Q: The target is a polymerase beta nucleotidyltransferase domain-containing protein from the Bacteroidota/Chlorobiota group, possibly just one domain of it: MRKNNKIKTLGIDDFKLVAKIKKILNSQFKNSVEDIYCYGSRISKNNKDSDFDLVLVTTKNLDWKKEYQYSKIIIDLGIENNIVFDPQFISKADLKKFTFHPYIQEVISTGQVI

The starting binder is a nanobody: QVQLVESGGGLVQAGGSLRLSCAASGLTFSDYTLGWFRQAPGKEREFVAAINPGGGTSYADSVKGRFTISRDNSKNTQYLQMNSLKPEDTAVYYCAARLGFSFRARPFYSYWGQGTQVTVSS

The predicted pose of the binder on its target:
């Protein structure tokens, strides 16, 4: 029998929460979020004390007011679950245009897509 | 050591113009979303304008059409051109920077200047 230890489900539960975030945002803002990249030390090291870094890939550019609205929903859900989300936003067009930007390279190469 | 230094603030009459500058040392602005925030006495610090690495800009409704944010990556400097100034624009203006493309609100900017006072007399 494989060892009967608890699976470290924080990654799985965390990813389910991010999938829930995607559903809620797409319901409220009409299919505006195509992908969410989960990256940073919470993913790579499973460090529950670190911020949960997200990049939301949107169909259109968001102005700061829209980013604030999206972020409030994300952060409120994080508070309910004892998670500090750090969301960033980029349009699909900019993601493609700036593939070689060092921040984008870090997110793509180390991140997990939901 | 990262340092952001604002300049260009001062006293101006309503209807006038000012141009704020923010120069950086210790980081390369071209990778950053750059922002301006302001805080009037007794009020919370509020978003004014931002420009991302792709050149996209975003403005608070209260300044649209009057203020213009720009950057000169070769000088590691960003600017806020403020035209048609009103007494309600009176505040301390802060330069801010965050790695990435997002315009987001104040708590997510990593680096801040010490601020420069803008006073608009009626």
């Amino acid at each position: 029998m494989r060892k009967n230890n608890k699976i470290k489900t924080l990654g799985i539960d965390d990813f389910k929460l991010v999938a829930k975030i995607k559903k809620i945002l797409n319901s409220q803002f009409k299919n505006s979020v195509e992908d969410i990249y989960c990256y940073g030390s919470r993913i790579s090291k499973n460090n529950k004390d670190s911020d949960f870094d997200l990049v939301l890939v949107t169909t259109k550019n968001l102005d700061w007011k829209k980013e604030y609205q999206y972020s409030k929903i994300i952060i409120d859900l994080g508070i309910e679950n004892n998670i500090v989300f750090d969301p960033q936003f980029i349009s699909k067009a900019d993601l493609k245009k700036f593939t070689f930007h060092p921040y984008i390279q870090e997110v793509i190469s180390t991140g997990q897509v939901i | 050591q990262v340092q952001l230094v604002e300049s260009g603030g001062g006293l101006v009459q309503a209807g006038g113009s000012l141009r704020l500058s923010c120069a950086a040392s210790g980081l390369t602005f071209s990778d950053y979303t750059l922002g301006w925030f302001r805080q009037a006495p007794g009020k919370e610090r509020e978003f004014v304008a931002a420009i991302n690495p792709g050149g996209g800009t975003s403005y608070a409704d209260s300044v649209k059409g009057r203020f213009t944010i720009s950057r000169d990556n070769s000088k590691n400097t960003q600017y806020l051109q403020m035209n048609s100034l009103k007494p309600e624009d009176t505040a301390v203006y802060y330069c801010a920077a965050r790695l990435g493309f997002s315009f987001r609100a104040r708590p997510f900017y990593s680096y801040w200047g010490q601020g420069t006072q803008v006073t608009v007399s009626s």

Where do they meet, numbering each chain sequentially?

A: The target presents helical residues including W64, E67 and Y68, a strand carrying D86 and Q88, and a hydrophobic patch around I90, F98 and I104. The binder's CDR3 spans these, while its CDR2 and framework meet the target's W64 and K65. All structures and binding effects here are model predictions, not experimental findings.

Q: Would the nanobody bind better or worse after S58D?

A: Much worse, the model predicts. In CDR2, serine rests against the target's D63 and W64 and hydrogen-bonds to the W64 backbone. Aspartate yields no reliable pose, perhaps because it brings negative charge beside D63.

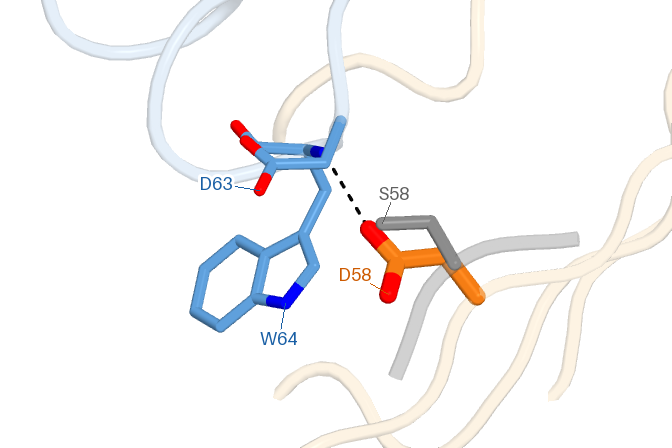
S58D beside the target's D63 and W64, with the old side chain gray, the new one orange and target residues blue. Only one of the repeated predictions is pictured each time, with dashes for its possible hydrogen bonds; a bond that most other predictions lack is treated as absent in the text.

Q: Would switching to the F103M variant improve our hit?

A: No, it is a predicted setback. This CDR3 phenylalanine lies against the target's D63, W64 and E67. Methionine keeps only the backbone hydrogen bond to E67, suggesting that a flexible chain cannot replace the flat ring.

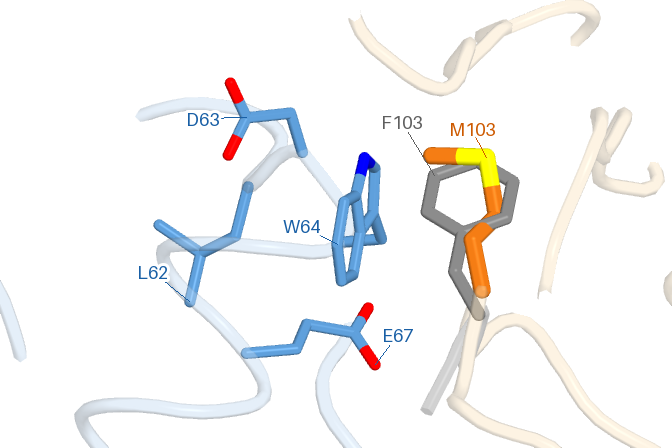
F103M with the target's L62, D63, W64 and E67.

Q: Is binding impaired by Y109K?

A: Not at all; it is predicted to be enhanced, making this the current lead. The CDR3 tyrosine has no stable partner, whereas lysine forms salt bridges with the target's D51, D53 and D86. The binder's R106 also pairs with D86, though its S102 loses a hydrogen bond to the target's E67. Positive charge seems to suit this acidic cluster.

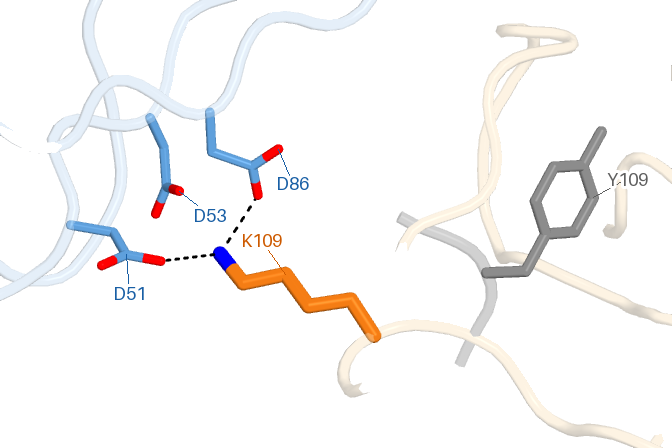
Y109K near the target's D51, D53 and D86, with the old binder overlaid on the new pose.

Q: My colleague thinks F101M/K109E binds more poorly than the current lead. Is that true?

A: Yes, the prediction is far poorer binding. Methionine at 101 still touches the target's I90 and F98, but loses phenylalanine's contact with H101 and I104 and its backbone bond to Q88. Glutamate at 109 replaces salt bridges with like charge near the target's D51 and D86. Either mutation could be responsible.

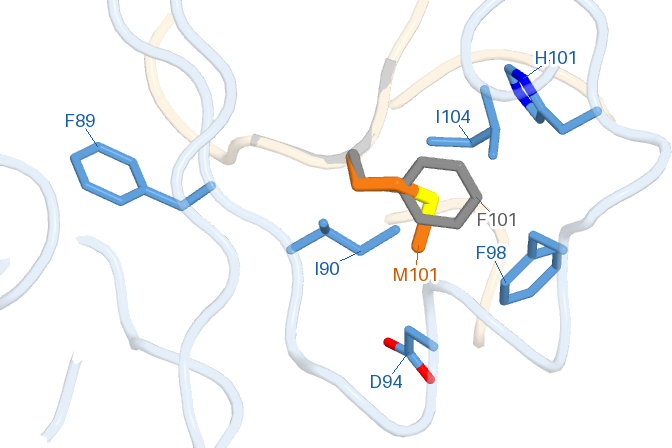
F101M amid the target's I90, F98, H101 and I104.

Q: Briefly: P53V/S102Y and binding?

A: The pair is predicted to impair it severely. In CDR2, P53 only grazes the target's F98 and H101; in CDR3, S102 sits against the target's Q88 and hydrogen-bonds to the F89 backbone. Tyrosine may be too bulky there, but the variant has no dependable pose, and the two effects cannot be separated.

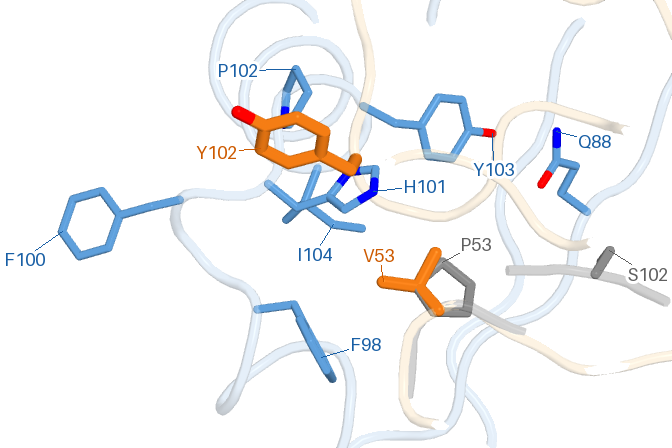
P53V/S102Y overlaid on the earlier pose, near the target's Q88, F98 and H101.

Q: What's the likely effect of L99R?

A: A predicted gain in binding, so it joins Y109K in the current lead. Like leucine, this CDR3 arginine contacts the target's Y103 and bonds through its backbone to Q88. Its charged tip also reaches the target's E106, a salt bridge that probably explains the gain. Nearby, the binder's S30 takes over from D31 in hydrogen-bonding to the target's H101.

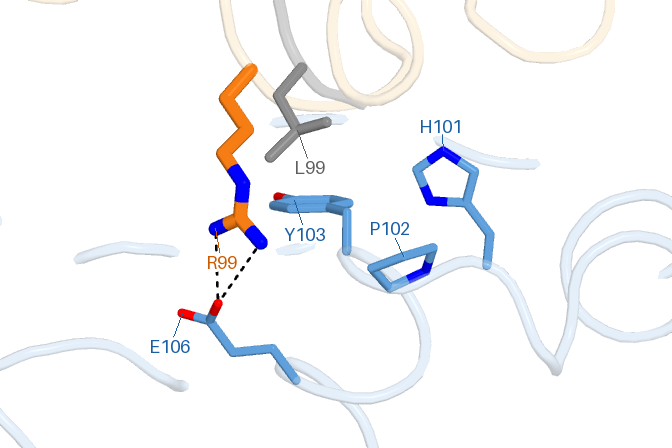
L99R with the target's H101, P102, Y103 and E106.

Q: Is binding better or worse after S30G?

A: Neither; it is expected to be similar, and the current lead stays. This CDR1 position bonds to the target's H101 through its backbone, which glycine does too, so the side chain seems dispensable.

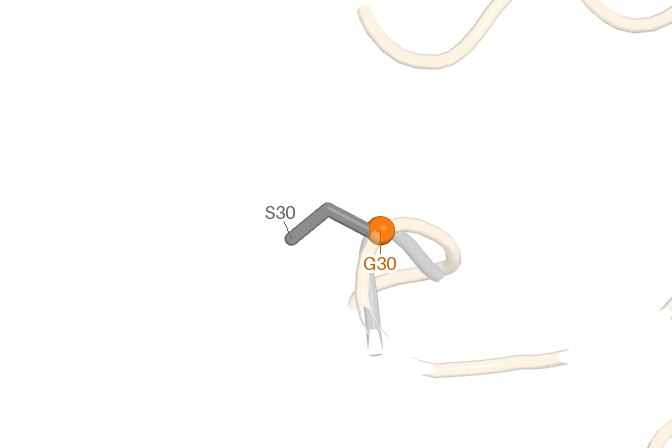
S30G, with no target residue close enough to be drawn.

Q: Would swapping the current lead for the F103Y/R104Y variant improve our hit?

A: Yes, it is a predicted improvement, and both mutations carry forward. Tyrosine at 103 makes the same contacts as phenylalanine. At 104, arginine by now leans only on the target's Y68, whereas tyrosine spreads across the helix at W64, E67, Y68 and S71; both keep a backbone bond to E67. The broader packing may outweigh the backbone bonds lost at the binder's Y59 and S102, though this variant alone cannot assign credit.

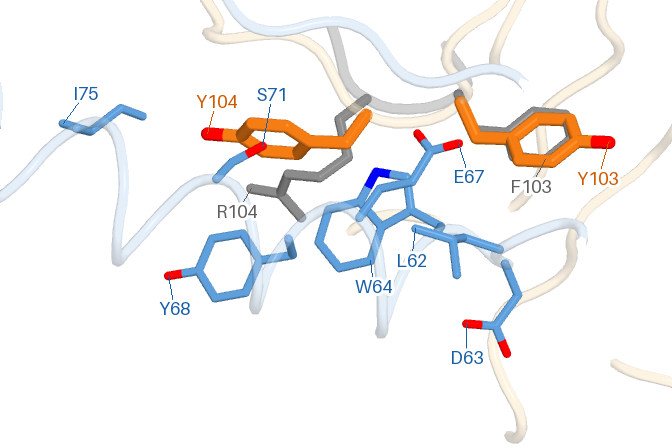
F103Y/R104Y against the target's D63, W64, E67, Y68 and S71.

Q: Is binding impaired by the reversion Y103F?

A: No, it is preserved in the model. Either ring covers the target's D63, W64 and E67, so the hydroxyl appears unimportant. That points to R104Y as the source of the preceding gain. The current lead keeps its Y103.

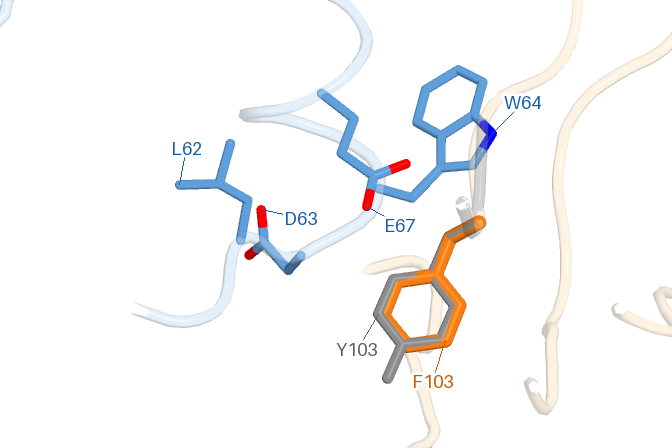
Y103F with the target's L62, D63, W64 and E67.

Q: My colleague expects R98G/R99S to bind more poorly than the current lead. What is your opinion?

A: The model agrees, by a wide margin. Glycine at 98 gives up the salt bridge to the target's D86 and contact with Q88. Serine at 99 merely brushes Q88, losing the backbone bond there, the contact with the target's Y103 and the E106 bridge. Both CDR3 arginines look useful, but their shares of the loss are unknown.

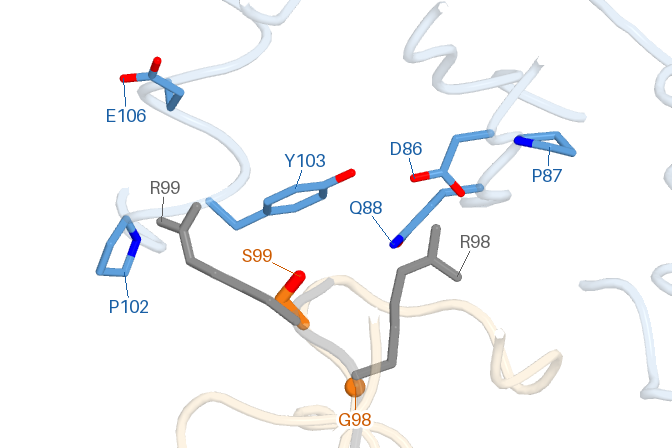
R98G/R99S near the target's D86, Q88, Y103 and E106.

Q: Briefly: G100M and binding?

A: It is expected to impair it greatly. This CDR3 glycine only skims the target's Q88 and Y103. Methionine finds no lasting contact, the pose shifts, and CDR1 loses its hold on the target's H101. The loop may need glycine's small size or backbone freedom.

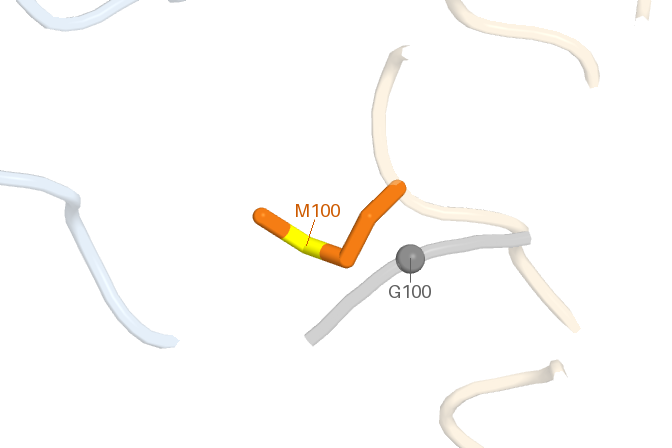
G100M with the old binder overlaid on the new pose and no target residue close enough to be drawn.

Q: What's the likely effect of S58R?

A: A large predicted loss. Arginine touches the target's D63 without forming a salt bridge, and serine's bond to the W64 backbone disappears. The binder's Y103 and Y104 also lose some helix contacts. With both charges faring badly here, size and that hydrogen bond may matter more than charge.

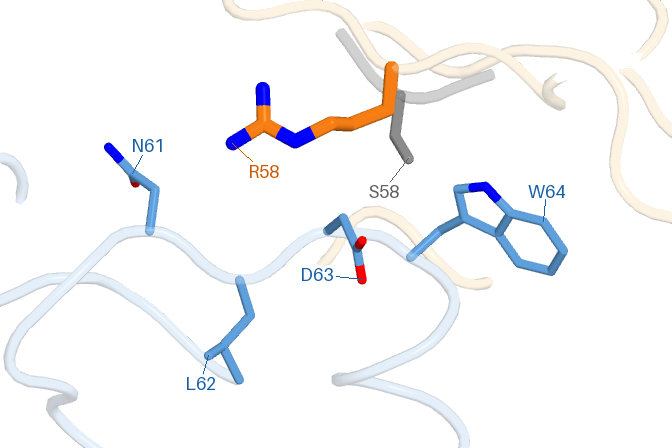
S58R beside the target's N61, L62, D63 and W64.

Q: Would the nanobody bind better or worse after R98K?

A: Neither; the predictions are similar, so the current lead keeps arginine. Lysine loses contact with the target's Q88 but retains the D86 salt bridge, suggesting that positive charge is what counts.

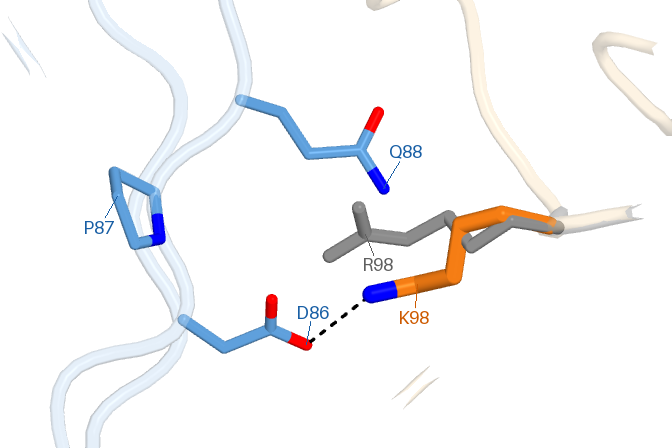
R98K with the target's D86, P87 and Q88.

Q: Would the S102R/R106G variant improve our hit?

A: No, it is a major setback in the model. Arginine at 102 gains a salt bridge to the target's E67 and trades serine's bond to the F89 backbone for one to P87. Glycine at 106, also in CDR3, abandons contact with the target's I75 and a bond to the F85 backbone. Crowding at 102, lost anchoring at 106, or both could outweigh the new bridge.

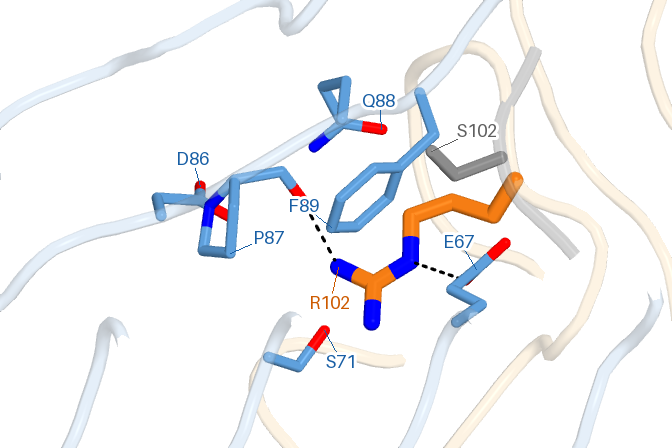
S102R among the target's E67, P87, Q88 and F89.

Q: Is binding impaired by S58P?

A: Yes, the model finds it impaired. Proline touches the target's W64 instead of D63, but has no hydroxyl to bond with the W64 backbone. New hydrogen bonds form elsewhere, yet the binder's Y103 and Y104 lose some helix contacts. Compactness alone apparently isn't enough.

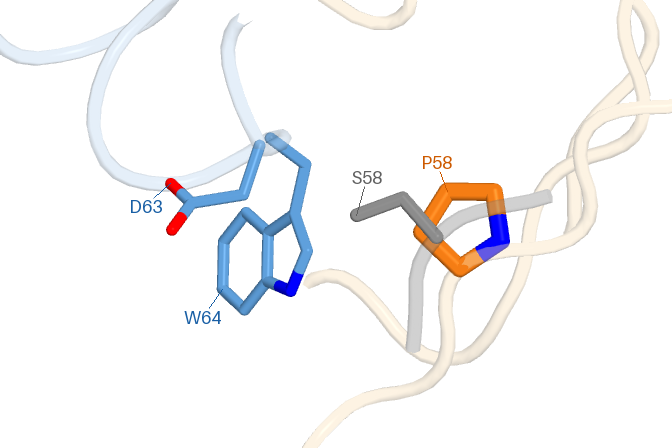
S58P beside the target's D63 and W64.

Q: Is my colleague justified in thinking Y103N binds more poorly than the current lead?

A: Yes, according to the prediction. Asparagine hydrogen-bonds to the target's N61 and the L62 backbone, but surrenders the ring's packing against D63, W64 and E67. The binder's S58 and F101 lose hydrogen bonds too. Together with the methionine result, this suggests that the position needs an aromatic face.

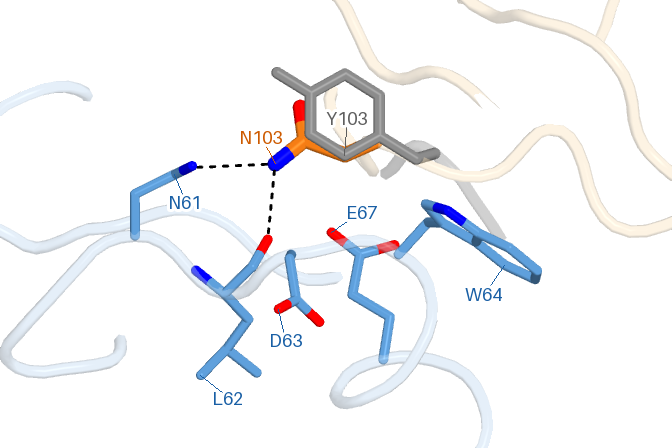
Y103N with the target's N61, L62, D63, W64 and E67.

Q: Briefly: S58Y and binding?

A: The model has it sharply impaired. Tyrosine contacts the target's D63 and W64 but lacks serine's bond to the W64 backbone, as do arginine and proline. Farther away, the binder's K109 loses its bridge to the target's D86, hinting that the bulky ring disturbs the wider fit.

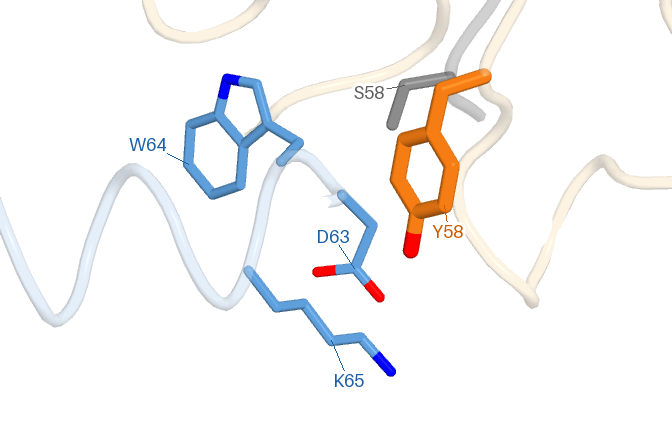
S58Y beside the target's D63, W64 and K65.

Q: What's the likely effect of G100Y?

A: A steep predicted loss. Glycine's light touch on the target's Q88 and Y103 gives way to no trustworthy pose, so contacts cannot explain the result. As with methionine, the loop may not accommodate a large side chain.

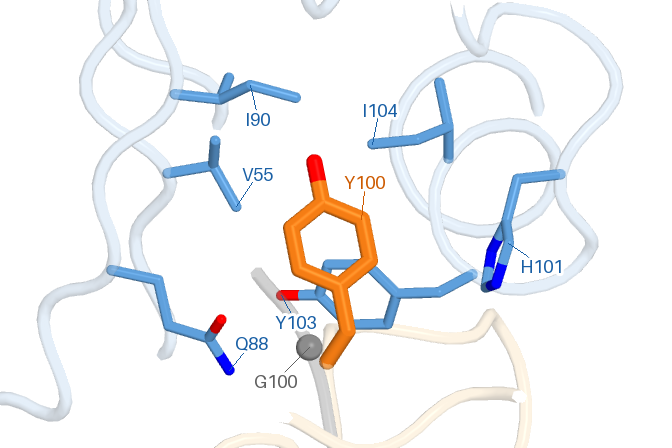
G100Y overlaid on the earlier pose, near the target's Q88, I90, Y103 and I104.

Q: Which design comes out best overall?

A: The L99R/F103Y/R104Y/Y109K variant, which has a confidently modelled interface and is predicted to bind far better than the start: QVQLVESGGGLVQAGGSLRLSCAASGLTFSDYTLGWFRQAPGKEREFVAAINPGGGTSYADSVKGRFTISRDNSKNTQYLQMNSLKPEDTAVYYCAARRGFSYYARPFKSYWGQGTQVTVSS

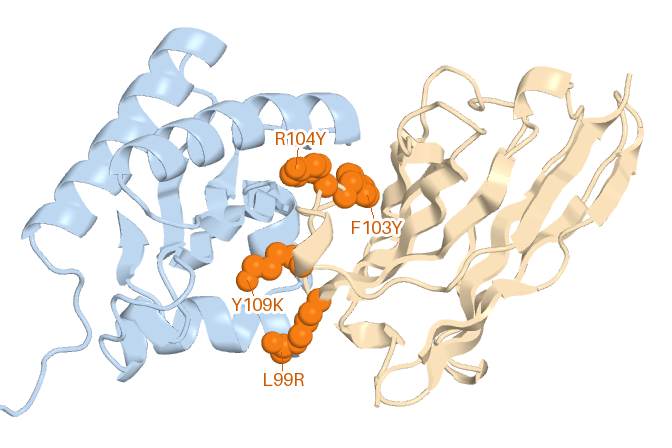
The final complex, with the target pale blue, the binder pale orange and side chains that differ from the start as orange spheres.

Q: What does this target want from a binder?

A: The predictions favor a CDR3 that combines positive charges with aromatic rings. The charges are lysine or arginine at 98 for the target's D86, arginine at 99 for E106, and lysine at 109 for the cluster around D51 and D86. The rings are phenylalanine or tyrosine at 103 and tyrosine at 104, covering the target's helix around W64 and E67.

They also favor keeping serine at binder position 58, bonded to the target's W64 backbone, and glycine at 100, while position 30 tolerates losing its side chain. The binder's F101 in the hydrophobic patch, and S102 and R106 along the strand, look worth keeping, though they change only in paired mutations. The predictions argue against replacing serine 58, adding bulk at 100, removing the ring at 103, and probably placing negative charge near the target's aspartates.